# Editing a helical minibinder against glycine cleavage system H protein

Our target is the glycine cleavage system H protein of Gloeobacter violaceus: MALEYPEELKYLDSHEYLRVEGDTVVVGVTSYAVDQLGDIVFVSLPEEGDRINRGDSFGSIESVKAVEELYAPLSGTVLSVNTVAVEDPALIGSDPYGDGWLIKVRLADPADELGETMTAEEYRERVEG

We start from this 63-residue minibinder: SVDEIIRILKDLLYRIIREIRRLAARGDDEEDRRRIEILKPIRQVALEELAVAQEERRAERAQ

Structure prediction before any mutation:
């Protein structure tokens, strides 16, 4: 069964993806993370207005099988939290790249480099290798 | 109601997860590690019960 990794996204070793939209970044988890977690039951996310710092945990995703910490890919301010996914975490598993997004973040510095991210091809090689 | 059970279980899970995270951040304290190991099975039971309740709610909403 082949997992999908959209080419337009950037990826982290900790299995978050980034959709970069100007100075706003949408953060979620990859299809690989969903596959490893199984049925997602609970998600803990920051609140709108919260500050997150690159490399720090900003939340967690919980399944009966596993717990995964969510790591901030960049520093910024949380603009939006996906309350639909918080209410029904199965959405994260069923549509991770679409309606299953987690947070939207405004970058602290719009000119920041994303040197710690991977392309879809690099990520696929890392997790499927 | 299933909605009320879900809310209670989510509140419990939020508190347990915060406590585990807080204890883990304090470093290599043996008492903190022991408390984490006590909390983990409680978290697991709560997750299992929450999964059951969420499935029941989905079934109710599908009718």
């Amino acid at each position: 069964m082949a997992l999908e990794y959209p080419e337009e996204l950037k990826y982290l070793d900790s299995h978050e993806y980034l959709r970069v939209e100007g100075d706003t970044v949408v953060v979620g988890v990859t299809s690989y993370a969903v596959d490893q977690l199984g049925d997602i039951v609970f998600v803990s996310l920051p609140e709108e207005g919260d500050r997150i710092n690159r490399g720090d945990s900003f939340g967690s995703i919980e399944s009966v099988k596993a717990v995964e910490e969510l790591y901030a890919p960049l520093s910024g301010t949380v603009l939006s939290v996906n309350t639909v996914a918080v209410e029904d975490p199965a959405l994260i598993g069923s549509d991770p790249y679409g309606d299953g997004w987690l947070i939207k973040v405004r970058l602290a510095d719009p000119a920041d480099e994303l040197g710690e991210t991977m392309t879809a091809e690099e990520y696929r090689e890392r997790v499927e290798g | 109601s299933v909605d009320e059970i879900i809310r209670i279980l989510k509140d419990l899970l939020y508190r347990i997860i915060r406590e585990i995270r807080r204890l883990a951040a304090r470093g290599d304290d043996e008492e903190d590690r022991r408390r984490i190991e006590i909390l983990k099975p409680i978290r697991q039971v709560a997750l299992e019960e929450l999964a059951v309740a969420q499935e029941e709610r989905r079934a109710e909403r599908a009718q």

The site centres on target V41 and F42, two hydrophobic strand residues, with V64 and several acidic side chains around them. Binder helix 1 lays L13 and I17 against F42, while helix 2 covers V41 with L47, L50 and A51. Around this core, binder K10, Q44, Q54 and R57 hydrogen-bond to the target's backbone, and R21, R57 and R58 form salt bridges.

Every structure and outcome here comes from a prediction model, with nothing measured. Each mutant is built on the running best and compared with it.

## R43->F

Our first edit is predicted to be strongly deleterious. R43, on binder helix 2, only grazes target E62 and V67, yet with phenylalanine the binder cannot be placed reliably. An aromatic ring may be a poor substitute for a positive charge beside E62.

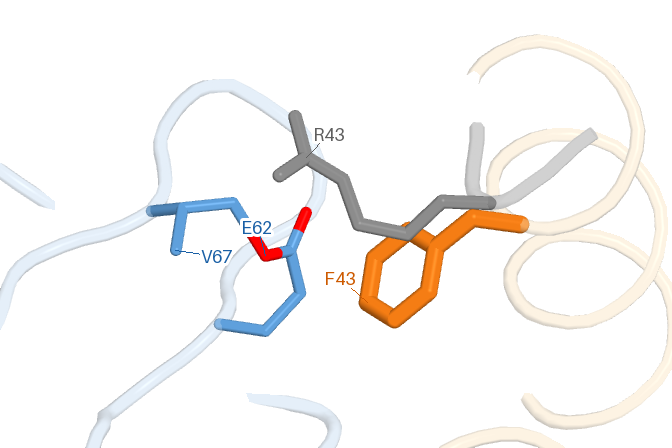
R43->F beside target E62 and V67, with the old side chain gray, the new one orange and target residues blue. Each close-up shows one of several predicted models, with close polar atoms joined by dashes; only those that persist from model to model count as bonds in the text.

## Y14->D

This mutant ranks higher and becomes the running best. On helix 1, tyrosine brushes target F42 and S44, whereas aspartate brushes only F42. Binder R57 also loses its backbone hydrogen bond to target E87, and R58 its salt bridge to target D88, so the contacts do not explain the gain.

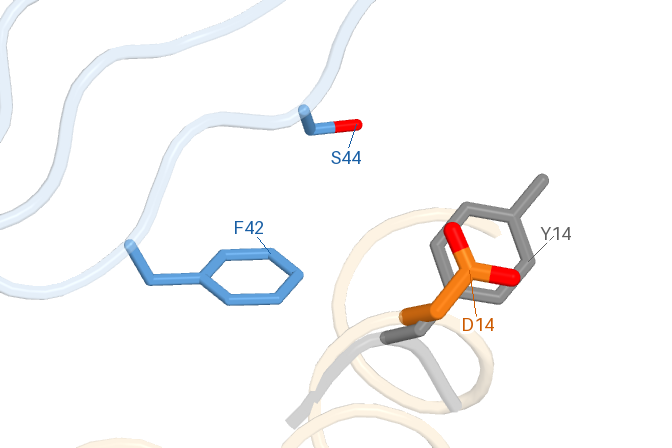
Y14->D with target F42 and S44.

## L50->V

Valine here ranks far lower, so we keep leucine. L50 reaches from helix 2 onto target V41 and F42, and the mutant has no dependable binding pose. The shorter, branched side chain probably leaves that patch underfilled, and it suits a helix less well.

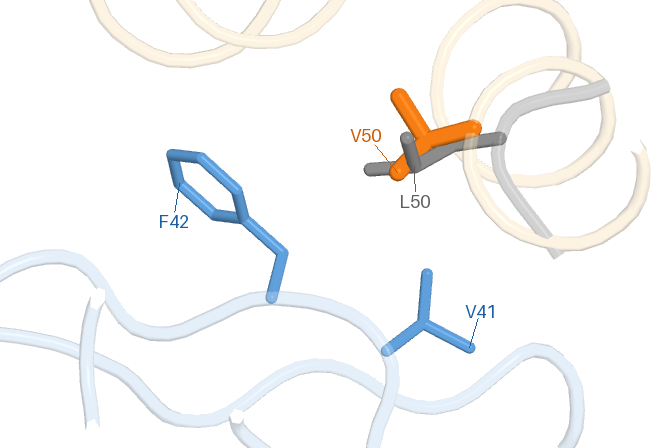
L50->V with target V41 and F42.

## R18->E/L50->Y

Together these edits are predicted to be severely deleterious. Binder R18, on helix 1, has no stable partner, while L50 covers target V41 and F42. The mutant's placement is uncertain. Tyrosine may crowd the core, but we cannot separate that from the charge reversal.

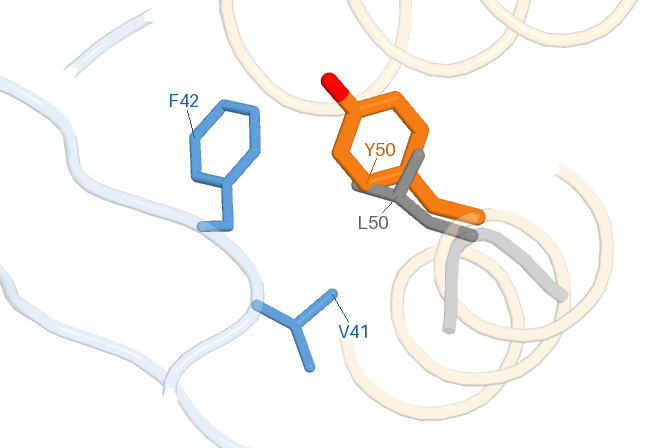
The L50->Y edit beside target V41 and F42.

## D14->N

Asparagine ranks lower, and aspartate stays. The binder's light contact with target F42 now extends to S44, hardly an explanation. Since the two side chains are similar in size, the negative charge may be what helps.

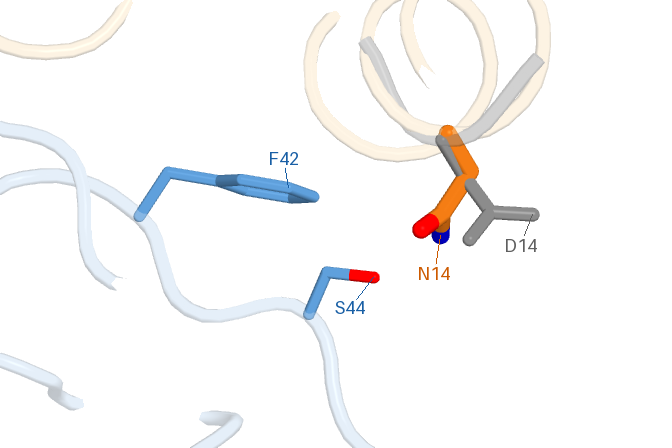
D14->N with target F42 and S44.

## Q54->R

The prediction for this edit is strongly deleterious. Q54, on helix 2, hydrogen-bonds to the backbone of target V41, and with arginine no convincing complex emerges. Glutamine's amide can both donate and accept hydrogen bonds, which plausibly suits this strand better than a longer, charged donor.

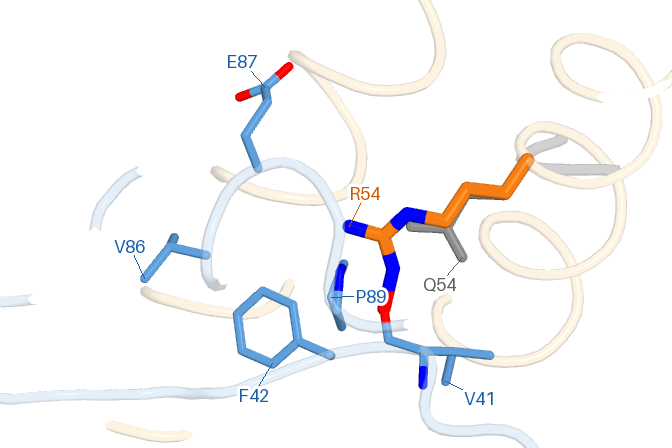
Q54->R among target V41, F42, V86, E87 and P89.

## R21->S

This mutant ranks below the running best. Going into the edit, R21 on helix 1 rests against target G59, whereas serine finds no lasting contact. It is probably too short to span the gap.

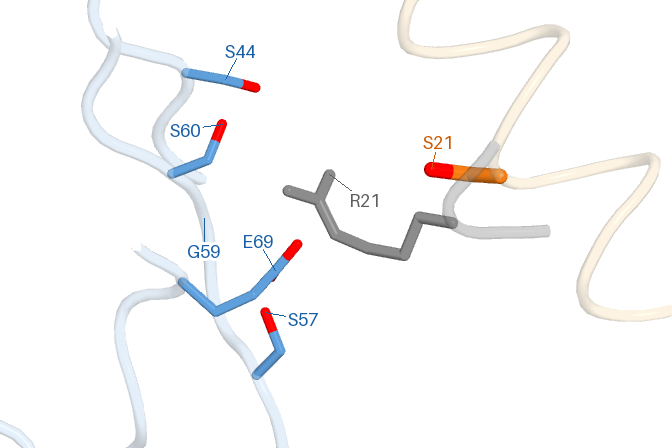
R21->S with target S44, S57, G59, S60 and E69.

## K10->I

Isoleucine at this helix 1 position is predicted to be deleterious. It keeps lysine's packing against target F42, but its hydrocarbon side chain cannot hydrogen-bond to the backbone of V86 and E87, a likely reason for the drop. Binder E48 also leaves target V64, and R57 loses its salt bridge to target E87.

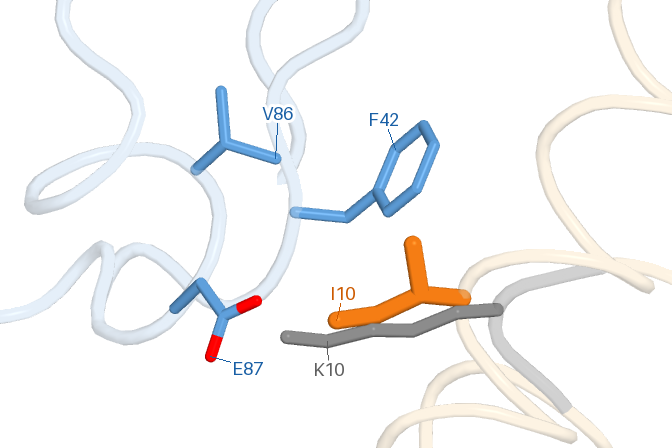
K10->I with target F42, V86 and E87.

## L47->F

Here the design falls far down the ranking. L47, on helix 2, fits against target V41 and E62, but the mutant yields no trustworthy pose. Phenylalanine is also hydrophobic, so its bulk and rigid shape are the likely problem.

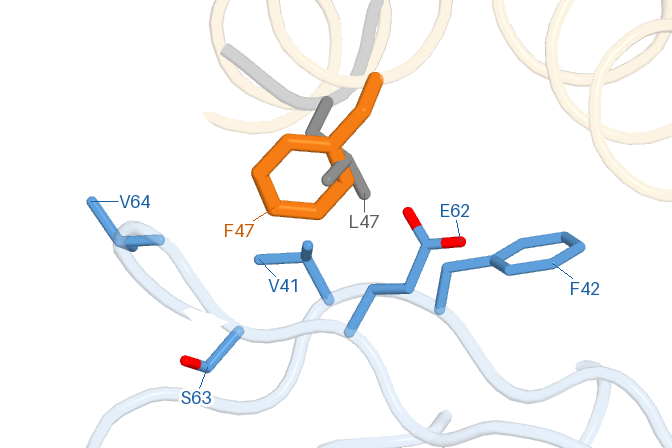
L47->F among target V41, F42, E62, S63 and V64.

## I17->V

Trimming this side chain is predicted to be beneficial, and we carry it forward alongside D14. On helix 1, isoleucine presses against target F42 and E62, while valine only skims those two, S44 and S60. Less bulk may let the helix settle more comfortably, though the lighter contacts do not establish that.

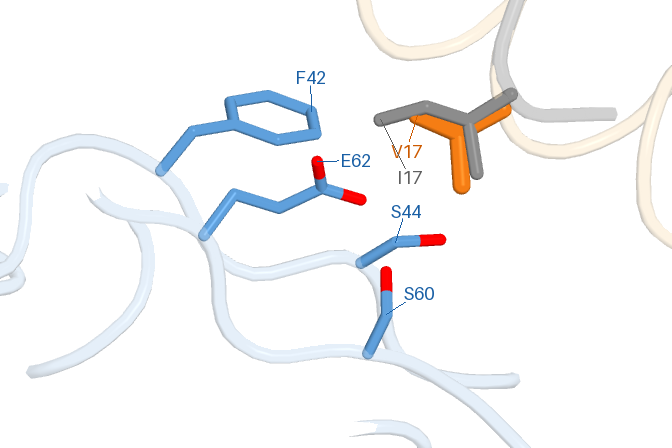
I17->V with target F42, S44, S60 and E62.

## K10->Q/R43->K

The pair ranks higher, and both edits join the running best. Binder Q10 gives up lysine's packing on target F42 but preserves the backbone hydrogen bonds to V86 and E87. Binder K43 keeps the salt bridge that R43 by now makes with target E62.

Elsewhere, binder R21 regains its salt bridge to target E69, Q54 gains packing against target V41, and R57 recovers its hydrogen bond to the target's E87 backbone. The whole interface may be better seated, but neither edit can take the credit alone.

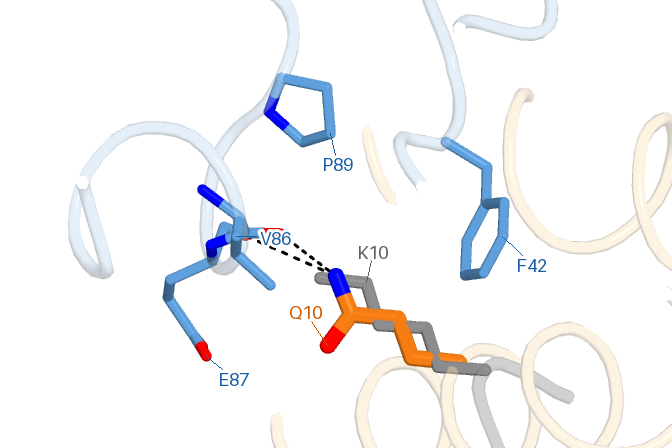
The K10->Q edit with target F42, V86, E87 and P89.

## E48->I

This edit is predicted to be neutral and is not kept. Glutamate and isoleucine both lean from helix 2 onto target V64, suggesting that the carbon portion of glutamate already supplies enough packing.

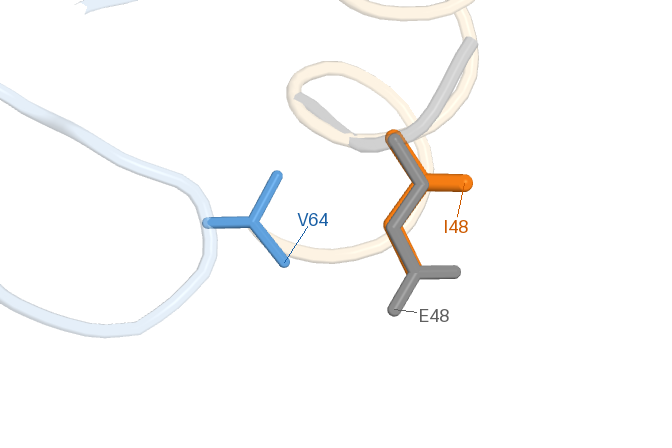
E48->I beside target V64.

## P41->G

Glycine ranks about level with proline, which stays. Neither holds a target contact from this spot on binder helix 2. Binder K43 adds packing against target E62, with no evident benefit.

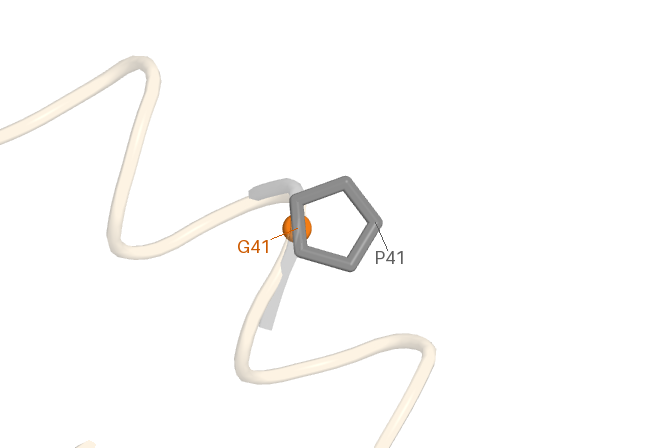
P41->G, with no target residue near enough to draw.

## R18->K

This conservative swap comes out neutral in the prediction, so arginine remains. A glancing contact from helix 1 to target L45 gives way to an equally faint one with target E47, as we might expect of a peripheral position.

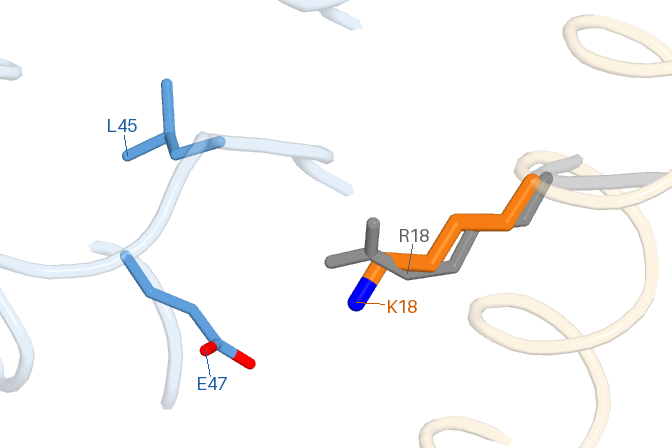
R18->K with target L45 and E47.

## R21->E/A51->I

This mutant ranks much lower. Binder R21 hydrogen-bonds to target S60 and pairs with E69, whereas glutamate puts a like charge beside E69. On helix 2, I51 extends alanine's packing on target V41 to V64 as well.

Meanwhile, binder Q44, L47 and L50 lose their contacts with target V64, E62 and V41, respectively. Repulsion and crowding could both contribute, and this mutant does not distinguish them.

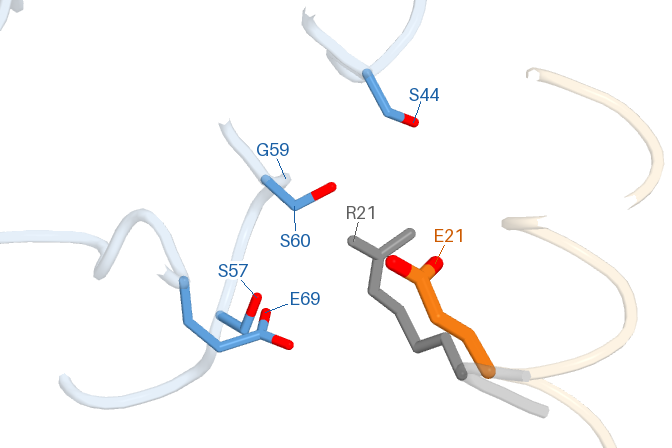
The R21->E edit with target S44, S57, G59, S60 and E69.

## D29->A

The ranking hardly moves, and we keep aspartate. This binder loop position has no persistent target contact with either side chain, which probably explains its tolerance.

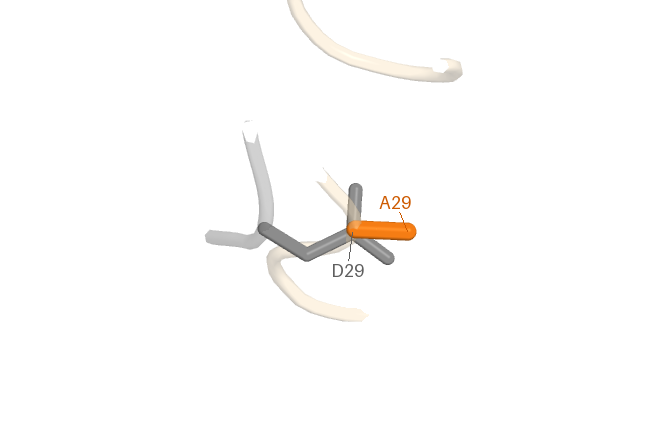
D29->A, with no target residue close enough to show.

## K40->E/E48->I

These edits are predicted to be neutral together, and neither is adopted. Position 40 on binder helix 2 engages no target residue steadily with either charge, and I48 again preserves the packing on target V64. Binder R21 picks up a hydrogen bond to target S57 without lifting the rank.

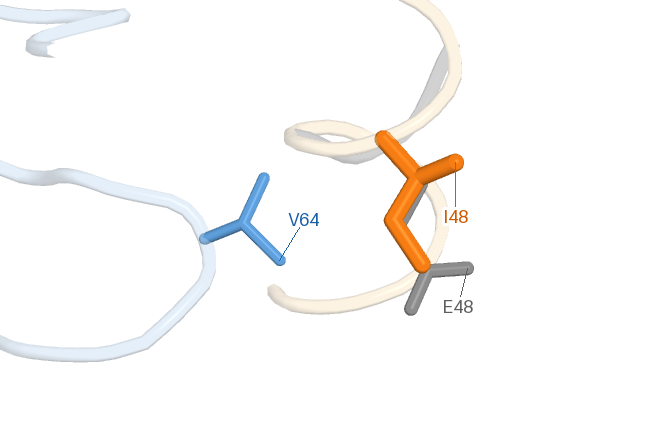
The E48->I edit next to target V64.

## Q44->R/E48->F

This helix 2 pair ranks lower. Binder Q44 hydrogen-bonds to the backbone of target V64, while arginine finds no regular partner. F48 still lies against V64, as glutamate does. The missing bond is a plausible cause, although the larger ring may also cost something.

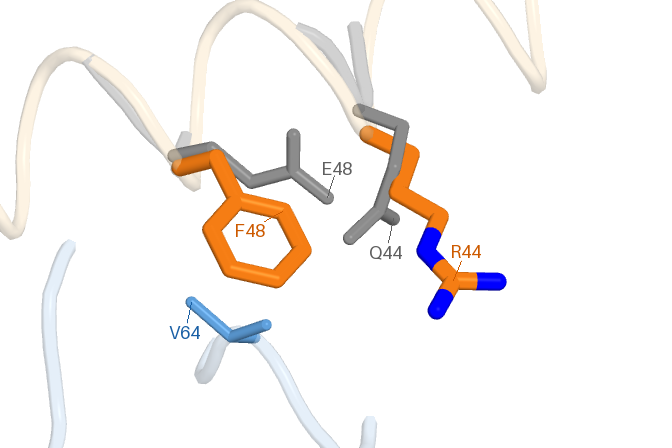
Q44->R/E48->F beside target V64.

## D14->V/Q54->Y

The combination is predicted to be highly deleterious. Binder V14 packs against target F42, which aspartate only brushes. Y54 retains glutamine's hydrogen bond and packing with target V41 and adds P89. But binder L50 comes off target V41 and F42, and L47 off target E62. The new contacts may come at the core's expense, though we cannot assign that to either edit.

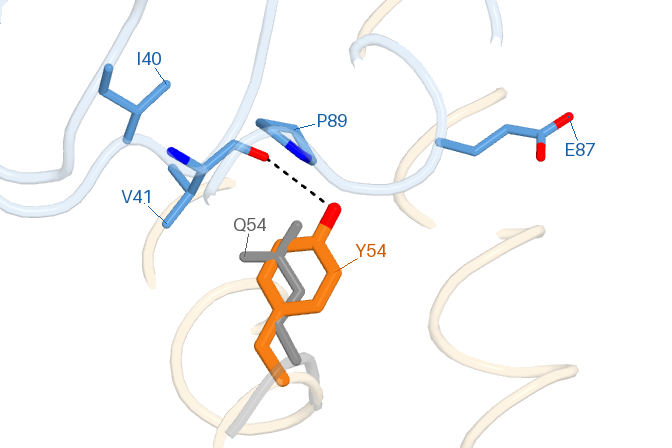
The Q54->Y edit with target I40, V41, E87 and P89.

## Y14->D/I17->V/K10->Q/R43->K

The best design overall carries these four edits, ranks far above the start and has a confidently predicted interface: SVDEIIRILQDLLDRIVREIRRLAARGDDEEDRRRIEILKPIKQVALEELAVAQEERRAERAQ

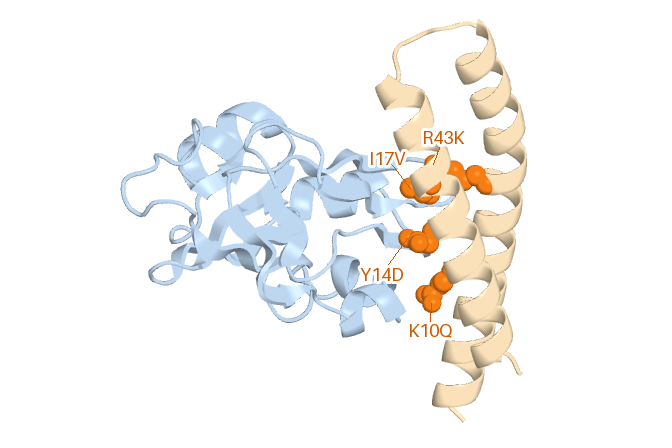
The final complex, with the target pale blue, the binder pale orange and side chains changed from the start as orange spheres.

## What this target wants from a binder

The predictions favor closely fitted aliphatic side chains over target V41 and F42, supplied by binder L13, V17, L47, L50 and A51. Size appears to matter: valine outranks isoleucine at 17, while leucine far outranks valine at 50 and phenylalanine at 47.

Around that core, they favor polar side chains that reach the target's backbone: binder Q10 to V86 and E87, Q44 to V64, and Q54 to V41. Positive charges meet the target's acids, with binder R21 at E69, K43 at E62, and R57 at E87 and D88. Aspartate is preferred at binder position 14, for reasons the contacts leave open.

The models argue against hydrophobic replacements at binder positions 10 and 43, a short side chain at 21 and arginine at 54. Paired edits also cast doubt on an acid at 21 and on extra bulk at 44, 50, 51 and 54. The loop at 29, positions 40 and 41, and the contact at 48 tolerate some change, but offer no predicted gain from the edits tried.